# Antibody side chains at the surface of a fungal glutathione peroxidase

The target was glutathione peroxidase from Basidiomycota.

Target sequence: MSAAVKQLVDTAISSQFIAVFSKSYCPYCRKAKALLNELSLPEGKSIKVFELDELDNGADIQNYLAEKTGQRTVPNIFIQGKHVGGSDDLSKAKSSGALTKLIQV

Starting antibody Fv, numbered sequentially along each chain: VH: EVQLVESGGGLVQPGRSLRLSCAASGFTIDDYLTNWVRQAPGKGLEWVSGIIDNAIMISYADSVQGRFTISRDNGKNSLYLQMNSLRAEDTALYFCAKDDFGGDDDGGIGVWGQGTMVTVSS VL: QSELTQPRSVSGSPGQSVTISCTGSSSKIGPFKDVHWYQQHPGKAPKLLISGNDKRPSGVPDRFSGSKSGNTASLTISGLQAEDEADYYCQSIDYSNDRTVFGTGTDVTVL

This is the structural model for those sequences.
């Protein structure tokens, strides 16, 4: 595993309020991004999307995420460093009220 | 525990309409890509239409575009296919089908109904 | 209009290996384009056999394997058994137009 890929992913997860590893054409990714964009985030916080199909090292990033989390599929979503999971996991978190808690500072 | 049950098939004349229903149980239909797939007698599988969300993705095969409308009712956990201006070539067994894996990279239709038969004949 | 092309039929004796090809344009089977395989016995609904090019869902015997190289996906059945006699379909999604495409289908006969 490339040290550069590990550093990129670990830094993204630790530094971004919401990190979404995505593919631009994926309907589950589009659904997850739409859900996240409806949220009222704390002042100064934002969503960072990594479109793996548009990155030269996208396949390596996806492989590292699978090693790190056990999830190969996209979207692969992190909120404040915590692994939320995919589109269905995000939807469940919203319905249960857990998502509101995850985005609090 | 995950099941799809189709209904609404039958014999209809060309040019008429038919509405197919698919009741889903064991999962929330709004969370997944769901499809209609048909198979004419003695022929292969033909994808007809799919939906994940009205604002996100609804798509149709060229052969049915403009004539068929896919929809869902999340309150009834059900998928529908409104088929207008039916033609003899629409005669087929129609399956309701659910994408079984999370995320689109692993996709694939993991759950199928048993199908409902539509026959379009004079 | 674009189809995934499969051989019409393939046959083998019990215990042999058979391979079914699925060929399409690079927009259907190229990089990041996952191919799925389905088994269909007569009078039955299709069953997902291989997901994401090479993954077996729970309950699928390990004699079924999938692979993809270039514009061709392959399903291999090793140790062919009588119950493997069925129709087999490949499938991909063309995400540029959100349309699903099935292959032309292959009839596997066990001799």
């Amino acid at each position: 595993m490339s040290a550069a890929v590990k550093q990129l992913v670990d830094t993204a997860i630790s530094s971004q309020f919401i990190a979404v590893f995505s593919k631009s054409y994926c309907p589950y990714c589009r659904k997850a991004k739409a859900l996240l964009n409806e949220l009222s985030l704390p002042e100064g916080k934002s969503i960072k999307v990594f479109e793996l199909d548009e990155l030269d090292n996208g396949a390596d990033i996806q492989n590292y995420l699978a090693e790190k989390t056990g999830q190969r599929t996209v979207p692969n979503i992190f909120i404040q460093g915590k692994h939320v999971g995919g589109s269905d996991d995000l939807s469940k978190a919203k319905s249960s009220g857990a998502l509101t808690k995850l985005i609090q500072v | 525990e995950v099941q799809l049950v189709e209904s609404g098939g039958g014999l209809v004349q060309p040019g008429r309409s038919l509405r197919l229903s698919c009741a889903a149980s064991g999962f929330t239909i709004d969370d997944y890509l769901t499809n209609w797939v048909r198979q004419a007698p003695g022929k292969g599988l033909e994808w007809v239409s799919g939906i994940i969300d009205n604002a996100i993705m609804i798509s149709y095969a060229d052969s049915v575009q403009g004539r068929f409308t896919i929809s869902r009712d999340n309150g009834k956990n059900s998928l529908y296919l409104q088929m207008n201006s039916l033609r003899a070539e629409d005669t087929a067994l129609y399956f309701c089908a659910k994408d079984d894996f999370g995320g689109d990279d692993d996709g694939g239709i993991g759950v199928w109904g048993q199908g409902t038969m539509v026959t379009v004949s004079s | 209009q674009s189809e995934l092309t499969q051989p019409r039929s393939v046959s083998g004796s019990p215990g042999q290996s058979v391979t079914i090809s699925c060929t399409g344009s690079s927009s259907k089977i190229g990089p990041f384009k996952d191919v799925h395989w389905y088994q269909q016995h007569p009078g039955k609904a299709p069953k997902l056999l291989i997901s994401g090019n090479d993954k077996r869902p729970s309950g699928v015997p390990d004699r079924f394997s999938g692979s993809k190289s270039g514009n061709t996906a392959s399903l291999t059945i090793s140790g062919l058994q009588a119950e493997d006699e069925a129709d087999y379909y490949c499938q991909s999604i063309d995400y540029s137009n959100d349309r699903t495409v099935f292959g032309t289908g292959t009839d596997v006969t066990v001799l």

All structures and binding outcomes described here were computed, and none was measured.

## The light chain near target Tyr25

The first design carried light F32G, in CDR-L1, and was about as good a predicted binder as the start, which remained the incumbent. Light Phe32 had hydrogen-bonded to target Tyr25 through its backbone, and glycine kept that bond. A main-chain bond needs no particular side chain, which probably explains why the ring was dispensable at this stage.

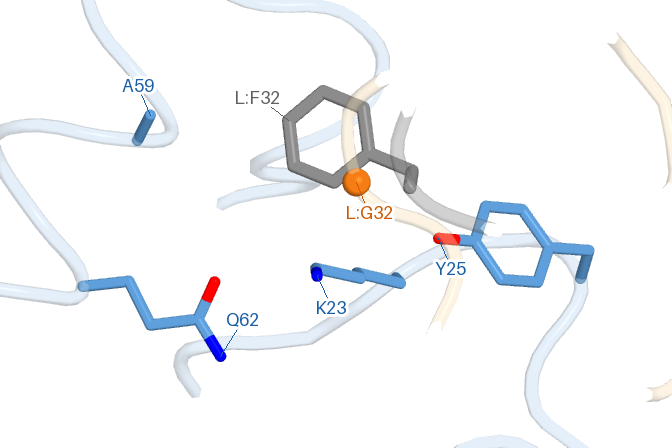
Light F32G near target Lys23, Tyr25, Ala59 and Gln62, with the old side chain gray, the new one orange and target residues blue. Only one of the repeated predictions is pictured each time, with dashes for its possible hydrogen bonds; the description keeps to bonds found in a majority of the models.

Light Y95F, in CDR-L3, gave a poorer predicted binder. Light Tyr95 had rested against target Tyr25, whereas the phenylalanine design could not be placed reliably on the target. The swap removed only a hydroxyl, suggesting that the ring's polar tip mattered, although the contacts did not show why.

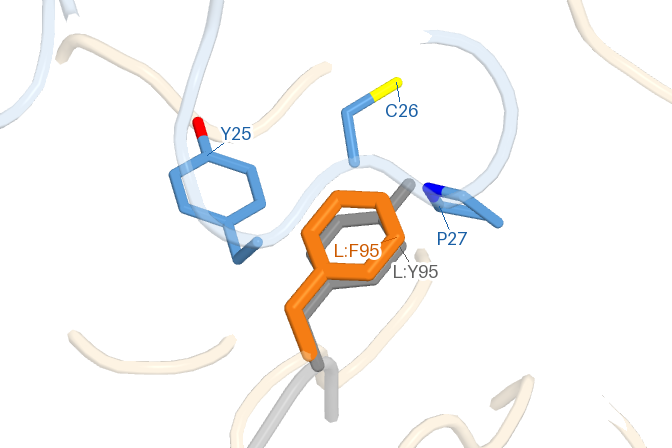
Light Y95F beside target Tyr25, Cys26 and Pro27.

## The patch around target Pro27 and Tyr28

Pairing heavy I52R in CDR-H2 with heavy D106E in CDR-H3 produced a far poorer predicted binder. Heavy Ile52 had sat against target Pro27, Tyr28 and Lys31, while heavy Asp106 only grazed target Thr73. No dependable pose emerged for the new design. Arginine would bring a long, positive side chain into a largely nonpolar contact next to a lysine, a plausible cause, but neither swap was tested alone.

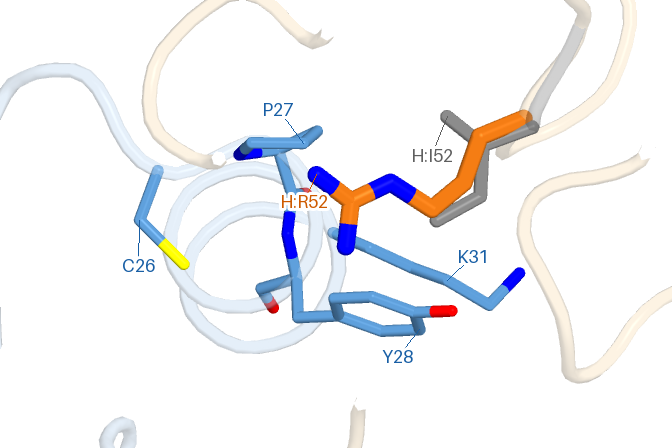
Heavy I52R laid onto the earlier design's pose, with target Cys26, Pro27, Tyr28 and Lys31.

With heavy I52L, the design was a better predicted binder and became the incumbent. Leucine touched target Pro27, Tyr28 and Lys31 just as isoleucine had. Elsewhere, heavy Tyr32 now lay against target Asp88 and hydrogen-bonded to it, and heavy Phe101 met target Thr73. Leucine branches one carbon farther from the backbone than isoleucine, and that change of shape may have let the neighboring loops settle closer.

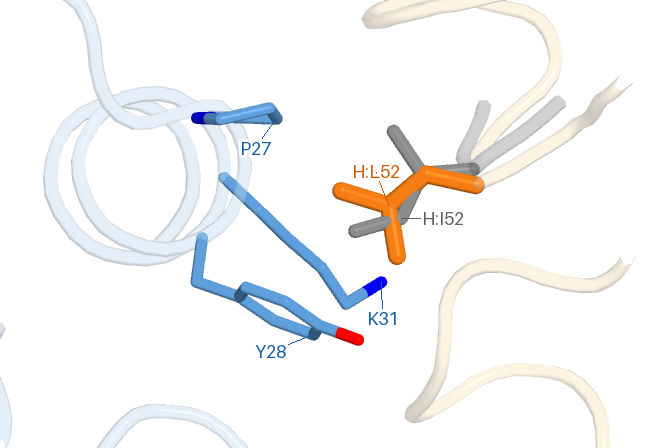
Heavy I52L with target Pro27, Tyr28 and Lys31.

Light I93F, in CDR-L3, made a better predicted binder and was carried forward. Light Ile93 had made no lasting contact with the target, but phenylalanine reached target Pro27. Aromatic faces sit well against proline rings, and this contact apparently outweighed heavy Phe101 losing touch with target Tyr28 and Thr73.

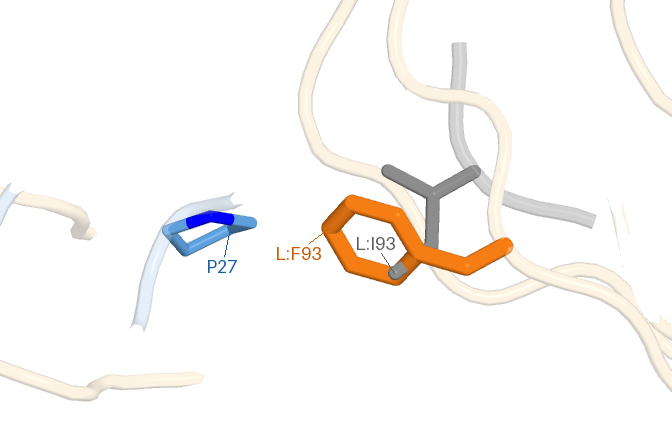
Light I93F next to target Pro27.

Heavy L52F left the design a far poorer predicted binder than the incumbent. Where leucine had fitted against target Pro27, Tyr28 and Lys31, phenylalanine yielded no trustworthy arrangement of the complex. Both are hydrophobic, so the likely problem was a rigid ring too large for the space.

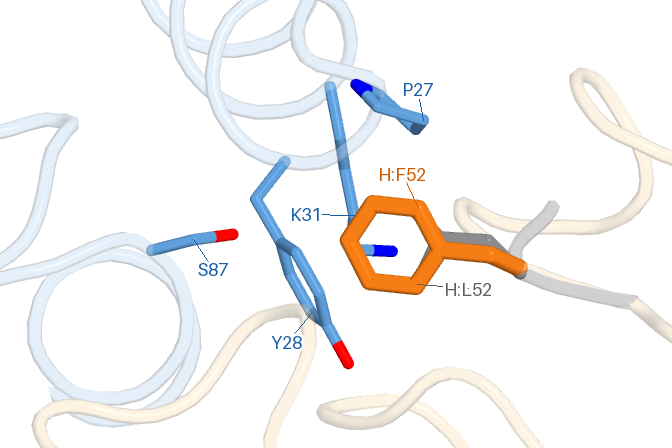
Heavy L52F overlaid on the earlier design's pose, with target Pro27, Tyr28, Lys31 and Ser87.

## Heavy CDR-H2 along target Arg30 and Lys31

The next design combined heavy L52F with heavy I56K and was a far poorer predicted binder. In the incumbent, heavy Ile56 lay along target Arg30 and Lys31, with a backbone hydrogen bond to that arginine, while heavy Leu52 covered the adjacent patch. With both replaced, the pose was uncertain. Since heavy L52F had been very costly alone, this result said little about the lysine.

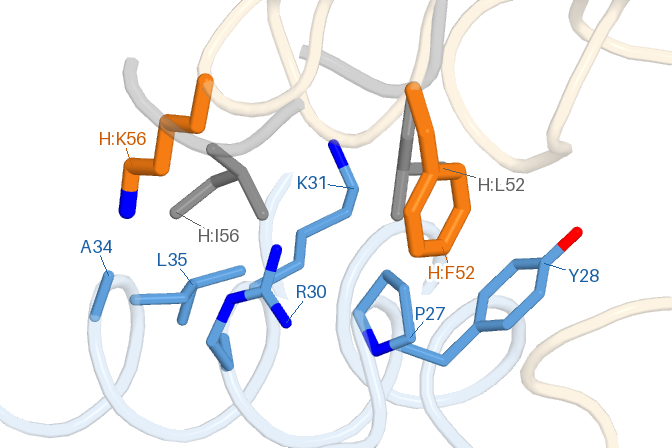
Heavy L52F and I56K laid onto the earlier design's pose, with target Pro27, Tyr28, Arg30, Lys31 and Ala34.

On its own, heavy I56K gave a far poorer predicted binder. Lysine held no stable contact with the target, giving up both the packing against target Arg30 and Lys31 and the backbone bond. Heavy Phe101 returned to target Tyr28 without making up the loss. Isoleucine can lie against the carbon stems of basic residues, whereas lysine was probably repelled by their charged ends.

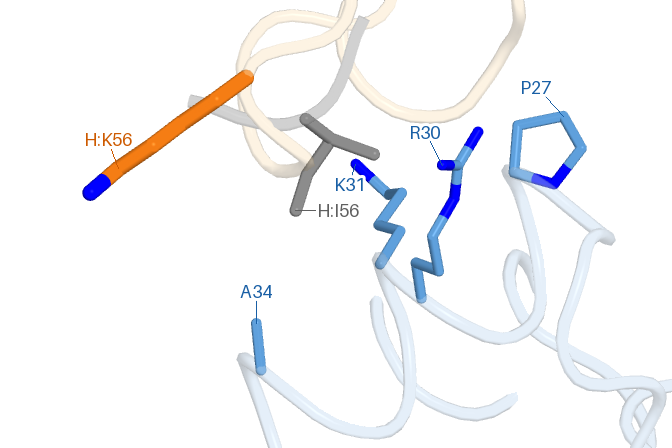
Heavy I56K with target Pro27, Arg30, Lys31 and Ala34.

A poorer predicted binder resulted from heavy I56Y. Tyrosine preserved the backbone bond to target Arg30, but its packing shifted from target Arg30 and Lys31 to Lys31 and Ala34, farther along the helix. Light Phe32 also picked up target Ala59. Being neutral may have let tyrosine stay where lysine could not, though its ring seemed to fit less well than isoleucine.

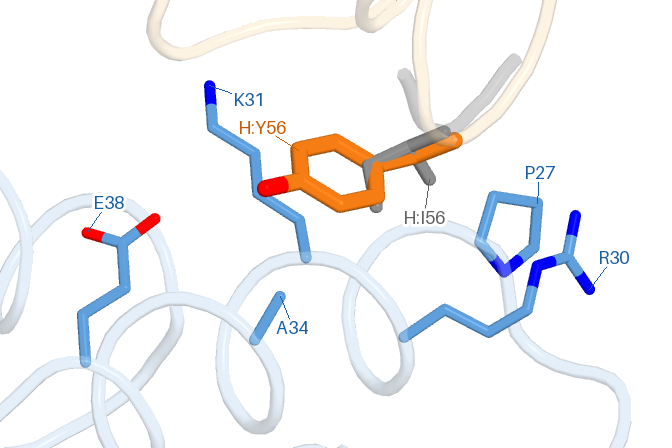
Heavy I56Y with target Pro27, Arg30, Lys31, Ala34 and Glu38.

Heavy L52I restored the starting residue, and the design was a poorer predicted binder. Isoleucine still met target Pro27, Tyr28 and Lys31, and light Phe32 gained target Ala59, but heavy Ile56 lost its backbone bond to target Arg30. This supported the idea that branching at heavy position 52 affected how nearby residues were seated. Leucine stayed.

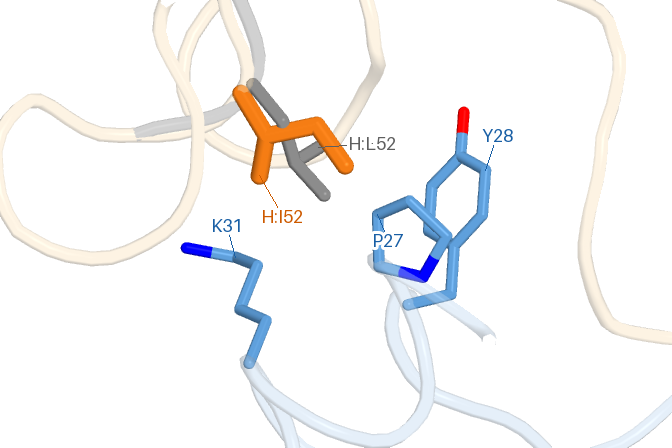
Heavy L52I against target Pro27, Tyr28 and Lys31.

Heavy I56K together with heavy G102S, in CDR-H3, made a far poorer predicted binder. Heavy Gly102 had only brushed target Thr73 and Val74, in contrast to the close fit of heavy Ile56 on the target helix. Neither new residue could be positioned with confidence. The lysine alone could account for a loss this large, so the effect of serine remained unknown.

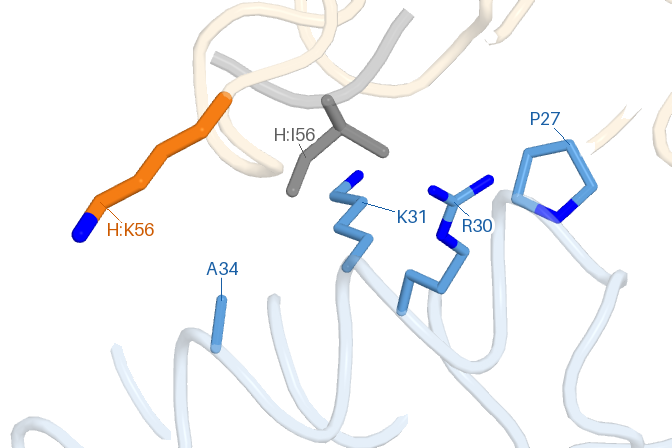
Heavy I56K near target Pro27, Arg30, Lys31 and Ala34.

## The heavy loops across target Tyr28, Val74 and Asp88

The design with heavy D100F and D104S, both in CDR-H3, was a better predicted binder and took over as the incumbent. Heavy Asp100 had made only glancing contact with target Tyr28, and phenylalanine found no steady partner. Heavy Asp104 had formed a salt bridge with target Lys23, whereas serine made a backbone-to-backbone hydrogen bond with target Val74.

Heavy Gly102 also gained a main-chain bond with the backbone of target Ser87, heavy Tyr32 hydrogen-bonded to target Lys92, and light Phe32 met target Ala59. Removing negative charge from this aspartate-rich loop may have let it adopt a shape that matched the target's backbone. The swaps came together, so neither could take the credit alone.

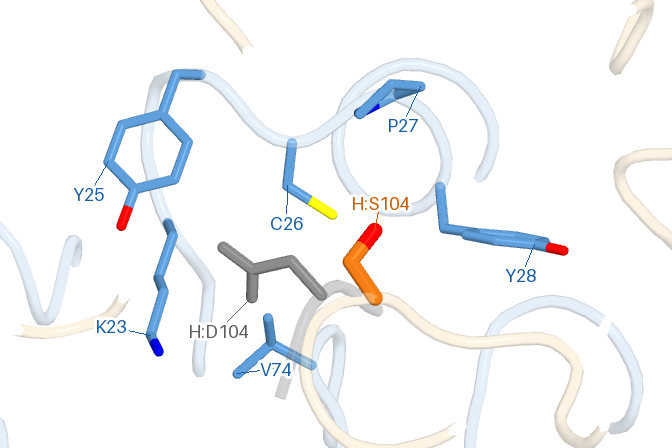
Heavy D104S with target Lys23, Tyr25, Cys26, Pro27, Tyr28 and Val74.

Combining heavy L33W in CDR-H1 with heavy L52N gave a far poorer predicted binder. Heavy Leu33 had leaned on target Tyr28 and hydrogen-bonded to it through the backbone, while heavy Leu52 covered target Pro27, Tyr28 and Lys31. The new design had no well-defined binding mode. Tryptophan may have crowded the patch, or asparagine may have been too polar for it, and the result could not separate the two.

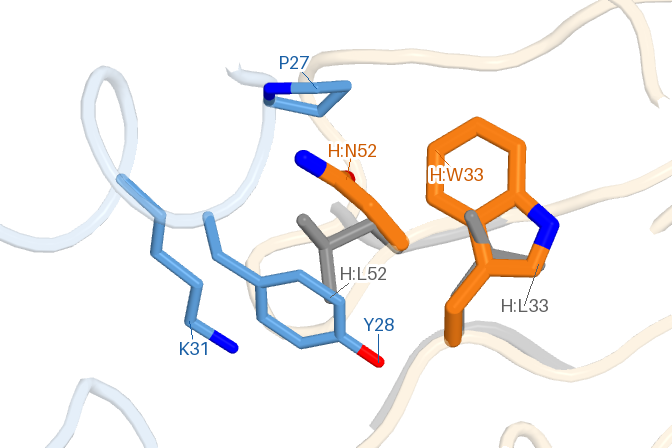
Heavy L33W and L52N superimposed on the earlier design's pose, with target Pro27, Tyr28 and Lys31.

With heavy Y32I in CDR-H1 and heavy S104T, the design was a poorer predicted binder. Heavy Tyr32 had touched target Asp88 and hydrogen-bonded to both it and target Lys92; isoleucine, lacking a hydroxyl, merely skimmed target Tyr28. Threonine exchanged serine's backbone bond to target Val74 for a hydrogen bond to target Thr73 and packing against both residues.

Around them, heavy Asp31 formed a salt bridge with target Lys31, heavy Asp105 met target Cys26, and the backbone bond to target Ser87 passed from heavy Gly102 to Gly103. The new contacts may not have repaid the loss of the tyrosine, though either swap could have been responsible.

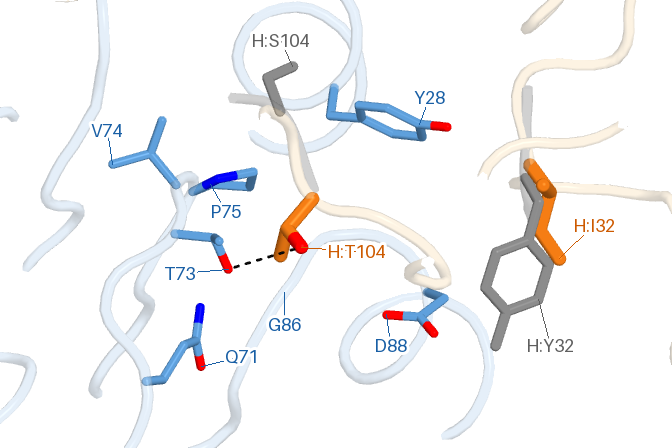
Heavy Y32I and S104T with target Tyr28, Thr73, Val74, Gly86 and Asp88.

Heavy G102L produced a far poorer predicted binder. Glycine had bonded backbone to backbone with target Ser87 and Asp88, while leucine lay against target Tyr28 instead. Heavy Leu33 lost its packing on that tyrosine, heavy Asp31 left target Asp88, and heavy Ser104 lost its bond to target Val74. Glycine permits close approaches and unusual backbone angles, so a bulky side chain probably displaced the loop.

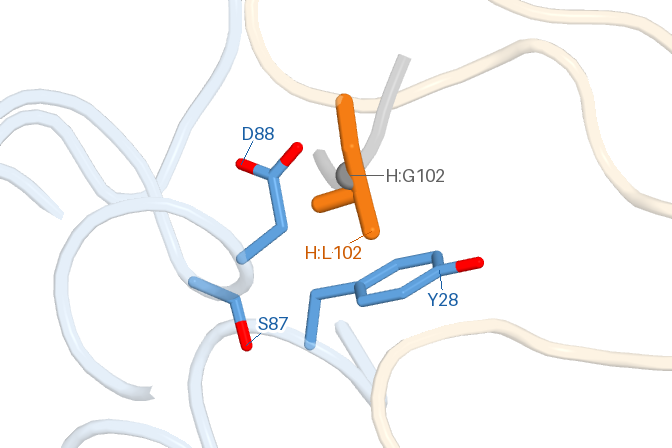
Heavy G102L with target Tyr28, Ser87 and Asp88.

Made in this incumbent, heavy I56K gave a far poorer predicted binder. Isoleucine's hold on target Arg30 and Lys31 again disappeared, with no lasting lysine contact in its place. Heavy Asp31 and Leu33 lost their packing on target Asp88 and Tyr28, respectively, and heavy Tyr32 lost its bond to target Lys92. New CDR-H3 contacts with target Tyr28, Thr73 and Val74 did not compensate, and charge repulsion remained the likeliest explanation.

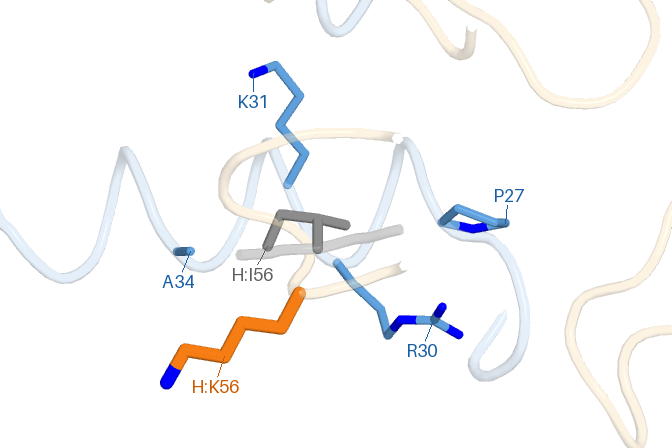
Heavy I56K beside target Pro27, Arg30, Lys31 and Ala34.

## The whole interface

The best design overall carried heavy I52L, D100F and D104S with light I93F. It was a far better predicted binder than the start, and its interface was modelled with confidence.

Final sequence: VH: EVQLVESGGGLVQPGRSLRLSCAASGFTIDDYLTNWVRQAPGKGLEWVSGILDNAIMISYADSVQGRFTISRDNGKNSLYLQMNSLRAEDTALYFCAKDFFGGSDDGGIGVWGQGTMVTVSS VL: QSELTQPRSVSGSPGQSVTISCTGSSSKIGPFKDVHWYQQHPGKAPKLLISGNDKRPSGVPDRFSGSKSGNTASLTISGLQAEDEADYYCQSFDYSNDRTVFGTGTDVTVL

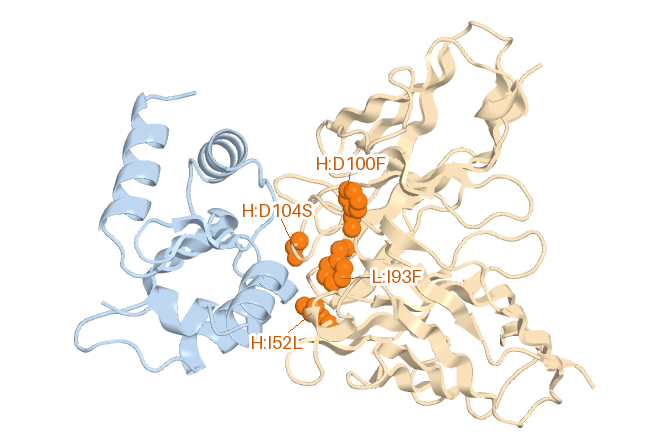
The whole final complex, with the target pale blue, the binder pale orange and side chains that differ from the start as orange spheres.

The predictions favored closely fitted hydrophobic side chains around target Pro27, Tyr28, Arg30 and Lys31: leucine at heavy 52, isoleucine at heavy 56, phenylalanine at light 93 and tyrosine, hydroxyl included, at light 95. Heavy Leu33 and Met57 completed that cover, and heavy Asp99 hydrogen-bonded to target Tyr28. Salt bridges joined heavy Asp105 to target Lys23 and light Asp98 to target Arg30, though no swap tested them.

Toward target Val74, Ser87 and Asp88, the predictions favored a less acidic CDR-H3 able to pair backbones with the target, with glycine at heavy 102 and serine at heavy 104 alongside heavy Phe100. Heavy Tyr32 added hydrogen bonds to target Asp88 and Lys92. The evidence for heavy 32, 100 and 104 came only from paired swaps.

The clearest things to avoid for predicted binding were lysine at heavy 56, facing the target's basic helix, a phenylalanine ring at heavy 52, and a side chain as bulky as leucine at heavy 102.